# Covering a Helical Face of a DUF1330 Domain-Containing Protein

The surface that the binder covers is mostly helical. Greasy side chains sit there among acidic and amide-bearing ones, and a few strand and loop residues form the edge. The target is a DUF1330 domain-containing protein, and the binder is a 93-residue minibinder. Every structure and every binding effect below is a computer prediction; nothing has been measured.

Target sequence: MTAKIPEEGIEKFNEYESHVLPLLHEHGAKMERRLQSPDRLIEIHIIWFPSSQSFENYCTDPRRNEHIYLLVESGAEIELRVMKDLK

Starting binder sequence: GKNSGSNGFWEIALELELDGGKFYVNVSPKMVAITTRDKNLSDYHKRVASELKKELEKAVKEEKGMEETLQVIKDFVAKYPNLKITKSILISQ

Backbone model:
Amino acid sequence: MTAKIPEEGIEKFNEYESHVLPLLHEHGAKMERRLQSPDRLIEIHIIWFPSSQSFENYCTDPRRNEHIYLLVESGAEIELRVMKDLK
Amino acid sequence: GKNSGSNGFWEIALELELDGGKFYVNVSPKMVAITTRDKNLSDYHKRVASELKKELEKAVKEEKGMEETLQVIKDFVAKYPNLKITKSILISQ
């Protein structure tokens, strides 16, 4: 996942993350890398999921949806890529 | 890295406004959710939100793609002169 966040949306984006990122472990997922640009306006997450079903269950988790207003209000631009691990 | 079988994921997240009342729409191939932060919305606002949810549940059941589902939302919004999309996030591969 790559997020580009406008400066005025950073606090709302961080608040969104504080509610939804802790849910990852309940779906067996792991945040392998969480990277931020020096100006804090770009974040890159590398997240491992044990299956496609686990990813879908996280994406549809009602607790994630309760906080979607924070993501929308942040004005973040989000790009998602499904990747293969090339060990 | 075992998420390679989840092709075609998309998500729409919107802020809608109806006469100053705000709704948040979140829809993907597997889910429709409409939420509000305003606990004092009128019965009219609640009816409009319920009708939109039904339309989106139909679109998801019919396996519509992101663009078709977004068009369902736009067509719905056009029926109500006081309803508008004020913010949007589109997420796709």

In the starting model, the binder's F9 loop meets the target's F55, C59 and L80. Binder strands 1 to 3 lie over the stretch from T60 to E73, and strand 4 runs from L71 and V72 towards I78 and L80. Each design below changes the parent, meaning the best design at that point.

## The N-terminal loop and the end of strand 4

Entry: N3L, binder against the target, with no predicted change from the parent. In the parent, the binder's N3 rests on the target's F55. L3 leaves that ring and only grazes I47, F49 and M83. Leucine is greasier than asparagine, but it probably gains little without a firm partner. The parent stays as it is.

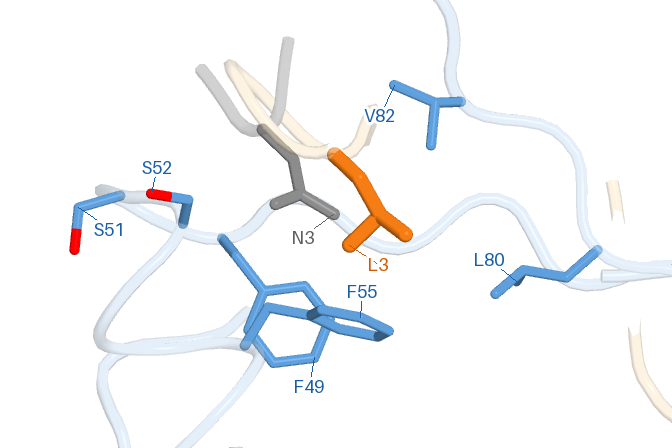
Close-up of N3L, with the old side chain in gray, the new one in orange and target residues including F55, L80 and V82 in blue. Dashes in these pictures mark polar contacts in a single prediction; the discussion ignores those that don't recur across predictions.

After S92K, the predicted affinity for the target is the same. S92, on binder strand 4, lightly touches the target's L80, while K92 forms a backbone-to-backbone hydrogen bond with it. That bond does not use the new side chain, which may be why the added charge counts for little. S92 is kept.

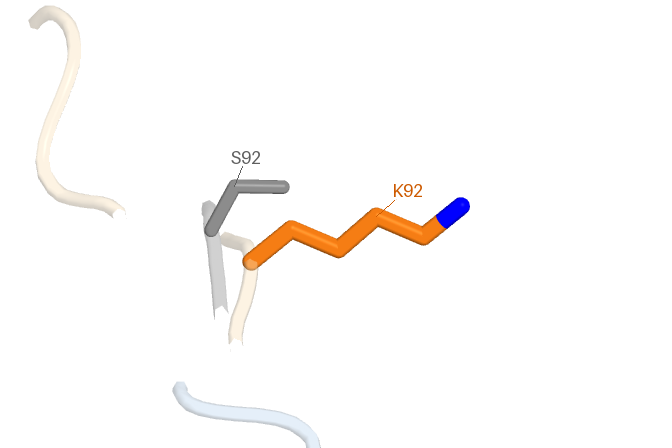
Close-up of S92K, with no target residue close enough to be drawn.

## Strand 1 and the loop before it

L14W / the target: no predicted effect. L14 sits on strand 1 and brushes the target's V72, and W14 does no more than that. Elsewhere the binder's Y24 gains contact with V72 and R37 a hydrogen bond to Y69, while A13 loses I68. The larger aromatic ring probably finds no surface to cover here. L14 stays in the parent.

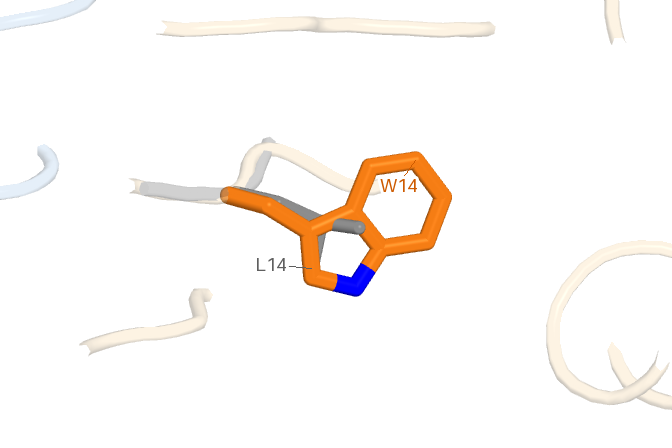
Close-up of L14W, with no target residue close enough to be drawn.

Annotation for G5N: probably a neutral change, by prediction. The binder's G5 has only a light touch on the target's S52, and N5 has no lasting contact at all. With so little contact to begin with, there is presumably little to lose. G5 is retained.

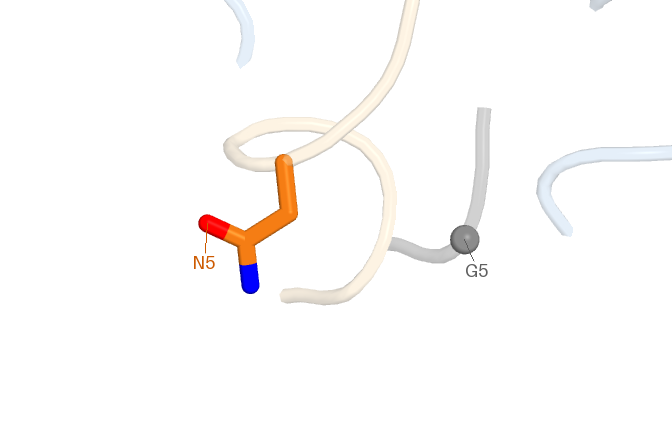
Close-up of G5N, with the old binder laid onto the new pose and no target residue close enough to be drawn.

## Strands 4 and 1 beside V72 and E73

Following K87L, this binder is predicted to bind the target less tightly. K87, on strand 4, lies against the target's V72. Leucine should suit a greasy neighbor, but the model finds no reliable placement for this binder, so the contacts cannot explain the result. Losing a positive charge near the acidic E73 is one possible reason. K87 stays.

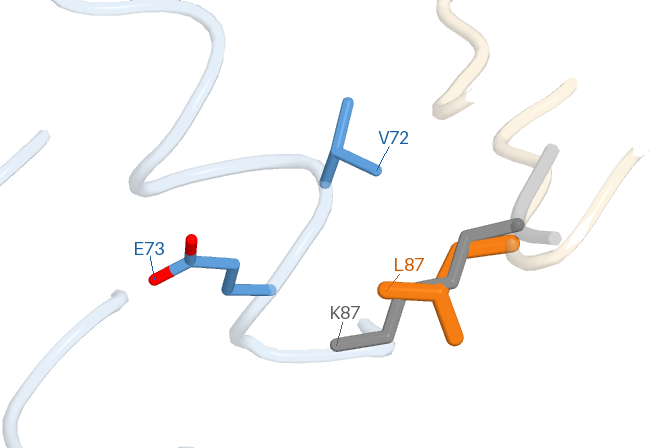
Close-up of K87L, with the target's V72 and E73 in blue.

Should the binder carry E15K, its affinity for the target is predicted to rise, and by a large margin. E15, on strand 1, places a negative charge close to the target's E73, also negative. K15 lies against E73 and forms a salt bridge with it. The binder's Y24 also gains contact with V72 and E73, and R37 a hydrogen bond to Y69. Replacing repulsion with attraction is the likely reason. E15K is carried forward into the new parent.

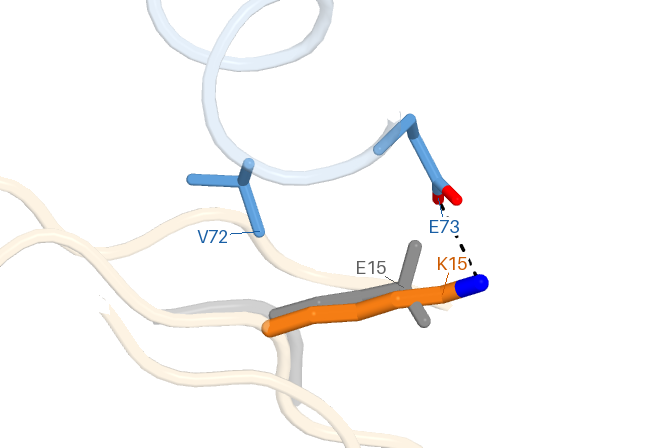
Close-up of E15K, with the target's V72 and E73 in blue.

Entry: F9L/K15L/R37H, binder against the target, a large predicted regression from the parent. L9 keeps the target's F55 but loses C59 and L80. L15 gives up the salt bridge and only skims V72 and E73. H37 still rests on Y69 but lacks R37's hydrogen bond. All three mutations remove contacts, so the loss cannot be assigned to any one of them. None is kept.

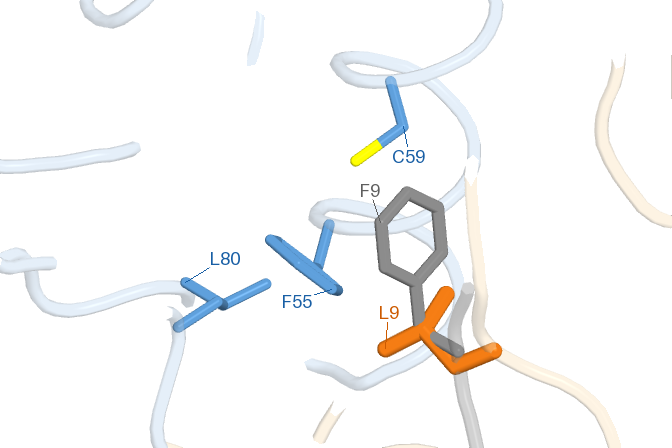
Close-up of F9L, with the target's F55, C59 and L80 in blue.

## The loops and strand 1 around F55, E56 and R64

After K30R, the predicted affinity for the target is about the same. The binder's K30 lies against the target's E56, and R30 does too, adding a salt bridge. Both side chains are positively charged, so the swap probably preserves most of what matters. The parent keeps K30.

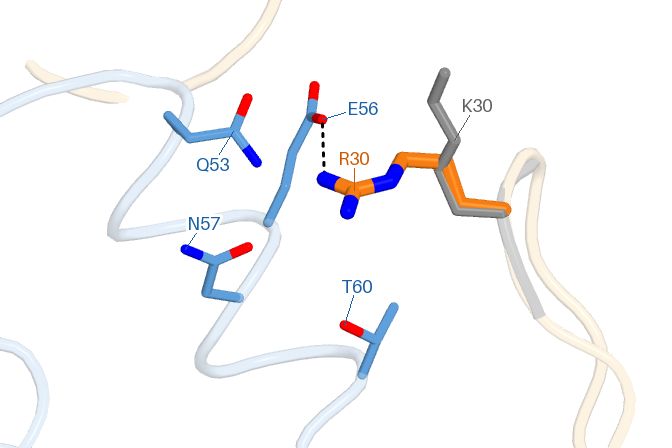
Close-up of K30R, with the target's Q53, E56, N57 and T60 in blue.

F9N / the target: unfavorable, by prediction. F9 fills a place among the target's F55, C59 and L80, whereas N9 only grazes F55. Asparagine is smaller and polar, so it is probably a poor substitute for an aromatic ring among these neighbors. Here the mutation stands alone, so the loss belongs to this position. F9 remains.

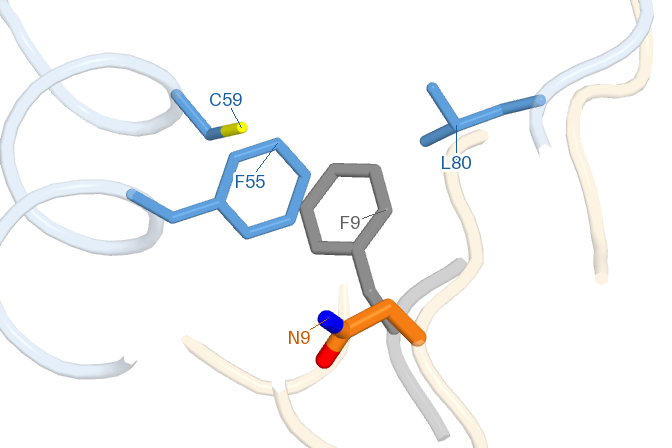
Close-up of F9N, with the target's F55, C59 and L80 in blue.

Annotation for E11Y: probably a neutral change, by prediction. The binder's E11 forms a salt bridge with the target's R64. Y11 gives that up and lies against I68 instead, while K30 loses E56 and M31 loses N65. The new nonpolar contact may roughly offset the losses. E11 stays in the parent.

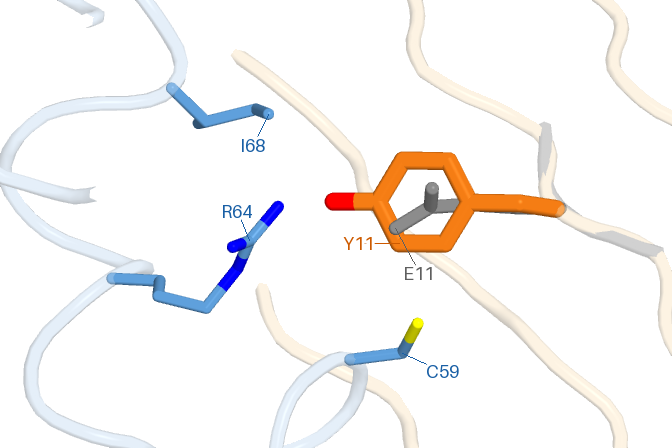
Close-up of E11Y, with the target's C59, R64 and I68 in blue.

## Strand 4 at E73, strand 2 at N65

Following K87E, this binder is predicted to bind the target far less tightly. In the current parent, K87 touches the target's V72 and E73, forms a salt bridge with E73 and hydrogen-bonds to its backbone. E87 keeps only the backbone hydrogen bond. K15 and Y24 also lose contacts nearby. A negative side chain beside a negative E73 is the likely problem. K87 is kept.

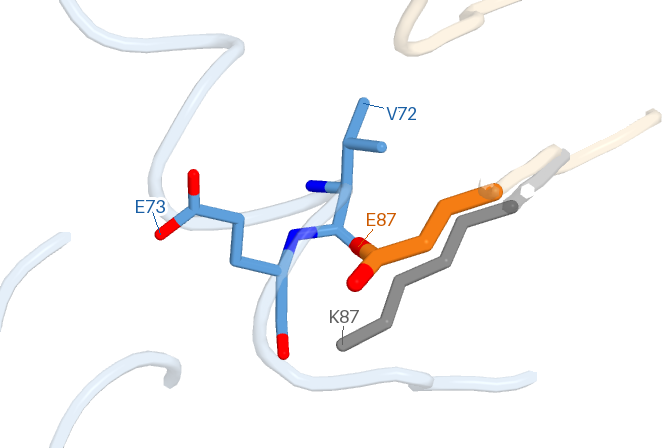
Close-up of K87E, with the target's V72 and E73 in blue.

Should the binder carry N26D, its affinity for the target is predicted to rise. N26, on strand 2, rests on the target's I68. D26 keeps that contact and adds a hydrogen bond to N65. The extra polar contact may help, but N26 makes the same bond in the starting model, so it may not be the whole explanation. N26D joins E15K in the new parent.

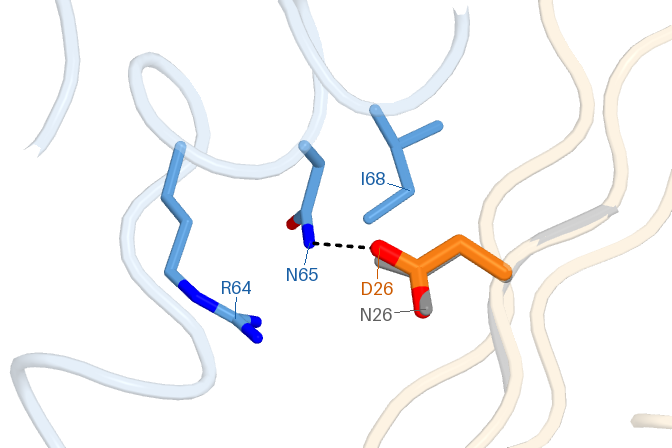
Close-up of N26D, with the target's R64, N65 and I68 in blue.

## The N-terminal tail, with strand 1 and the R37 loop

Entry: K2E, binder against the target, with no predicted change from the parent. K2 is only loosely near the target's I46, I47, R81 and M83, and E2 makes no lasting contact. Reversing the charge probably matters little where nothing is held firmly. K2 stays.

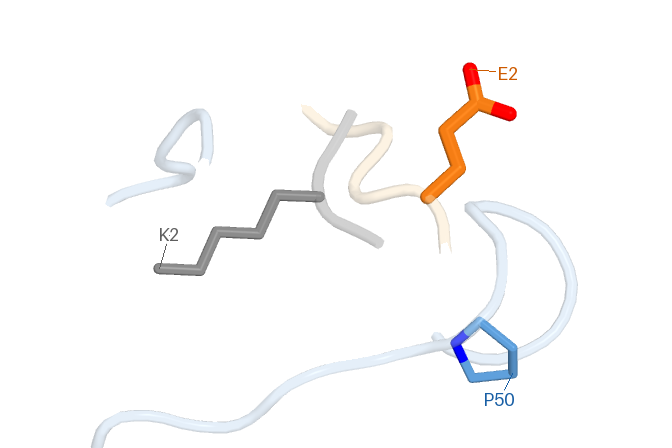
Close-up of K2E, with the old binder laid onto the new pose and the target's P50 in blue.

After N3L/K15Y/R37M, the predicted affinity for the target is much lower. In the parent, N3 barely reaches the target's V82 and M83, K15 pairs with E73, and R37 hydrogen-bonds to Y69. The model gives no dependable placement for the triple mutant, so its new contacts cannot be read. N3L is neutral alone in the starting design, which shifts suspicion to the loss of K15 and R37, without separating them. All three mutations are dropped.

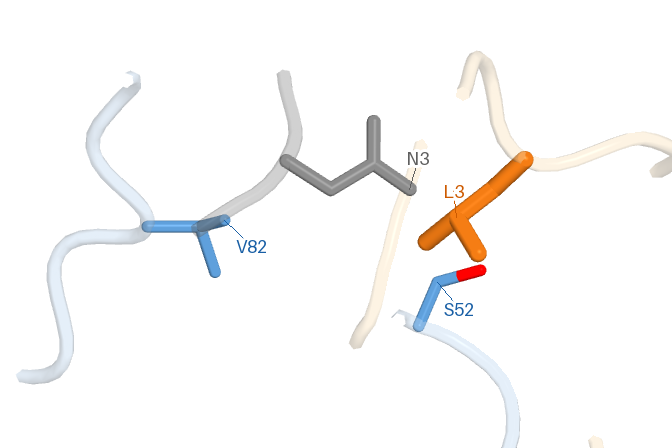
Close-up of N3L, with the variant laid onto the earlier design's pose and the target's S52 and V82 in blue.

K2V / the target: no predicted effect. V2 lightly touches the target's V82 and M83, a contact as loose as the one K2 makes. Neither charge nor greasiness seems to matter much at this position. The parent is unchanged.

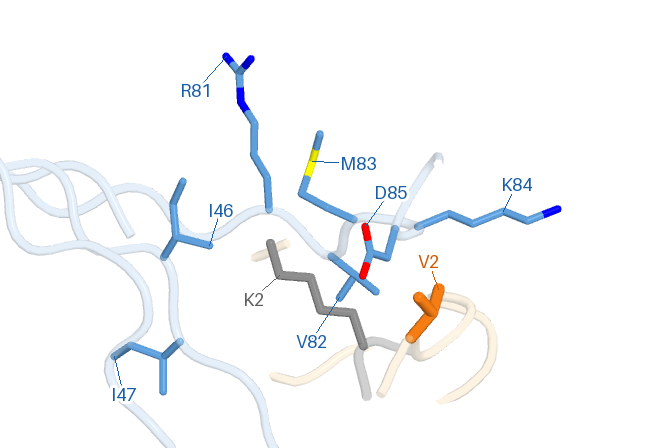
Close-up of K2V, with target residues including I46, I47, R81, V82 and M83 in blue.

## Strands 1 and 2 facing C59, R64 and E73

Annotation for E11N/L14M/S28N: probably a better binder, by prediction. N11 loses the salt bridge to the target's R64, and M14 grazes V72 just as L14 does. N28, on strand 2, gains a hydrogen bond to the backbone of C59, where S28 has no lasting contact. That bond may outweigh the lost salt bridge, but the three mutations come together and their shares are unknown. All three are carried forward.

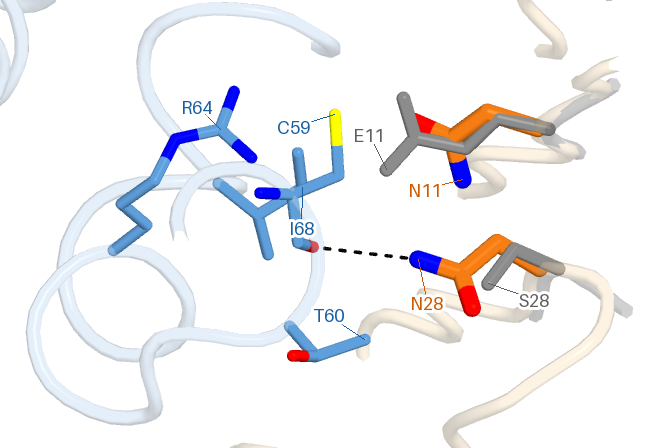
Close-up of S28N and E11N, with the target's C59, T60, R64 and I68 in blue.

Following K15H, this binder is predicted to bind the target less tightly. K15 touches the target's E73 and forms a salt bridge with it, while H15 only brushes V72. The binder's K87 also loses its salt bridge to E73. Histidine is mostly uncharged at neutral pH, so it is probably a weaker partner for an acid. K15 stays.

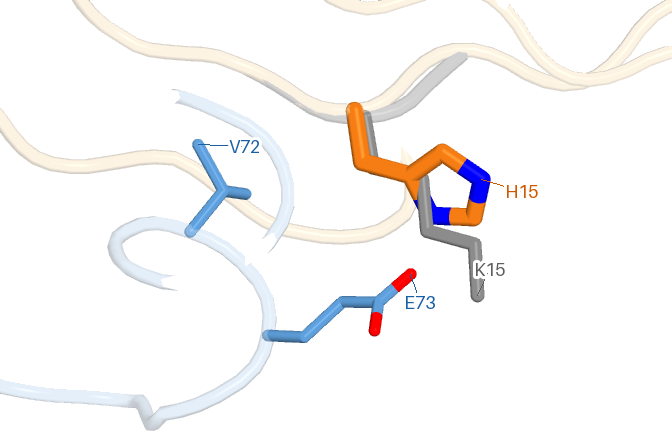
Close-up of K15H, with the target's V72 and E73 in blue.

## The whole interface

The best design carries E11N/L14M/E15K/N26D/S28N, and its predicted affinity is far above that of the starting binder.

Final binder sequence: GKNSGSNGFWNIAMKLELDGGKFYVDVNPKMVAITTRDKNLSDYHKRVASELKKELEKAVKEEKGMEETLQVIKDFVAKYPNLKITKSILISQ

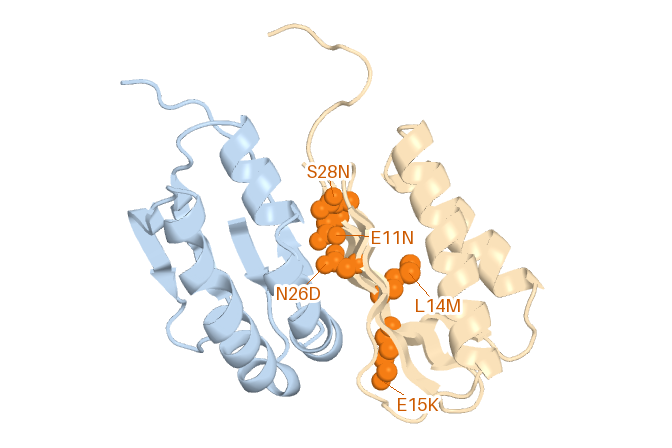
The whole final complex, with the target in pale blue, the binder in pale orange and the side chains that differ from the start as orange spheres.

## What this target wants from a binder

The predictions most clearly favor positive charge around the target's E73. At binder position 15, lysine is much better than glutamate and also better than histidine; leucine and tyrosine appear there only in combinations that do badly. At position 87, lysine is preferred to leucine and strongly preferred to glutamate. Avoid placing acids at either position.

Near the target's F55, C59 and L80, the predictions favor an aromatic side chain at position 9. Asparagine is worse, and leucine is tested only within a failing trio.

On strand 2, aspartate at position 26 is favored over asparagine, facing N65 and I68. Asparagine at position 28 is promising for its bond to the backbone of C59, but its own effect is not isolated. R37 looks worth keeping for its contacts with Y69, with the same caution.

Other positions are more forgiving. Changes tested alone at 2, 3, 5, 14 and 92 do little, K30 tolerates arginine, and position 11 tolerates the loss of its salt bridge to R64 when tyrosine replaces glutamate. Y24, I89 and I91 also line the modelled interface, but they are never mutated here, so their importance remains an open question.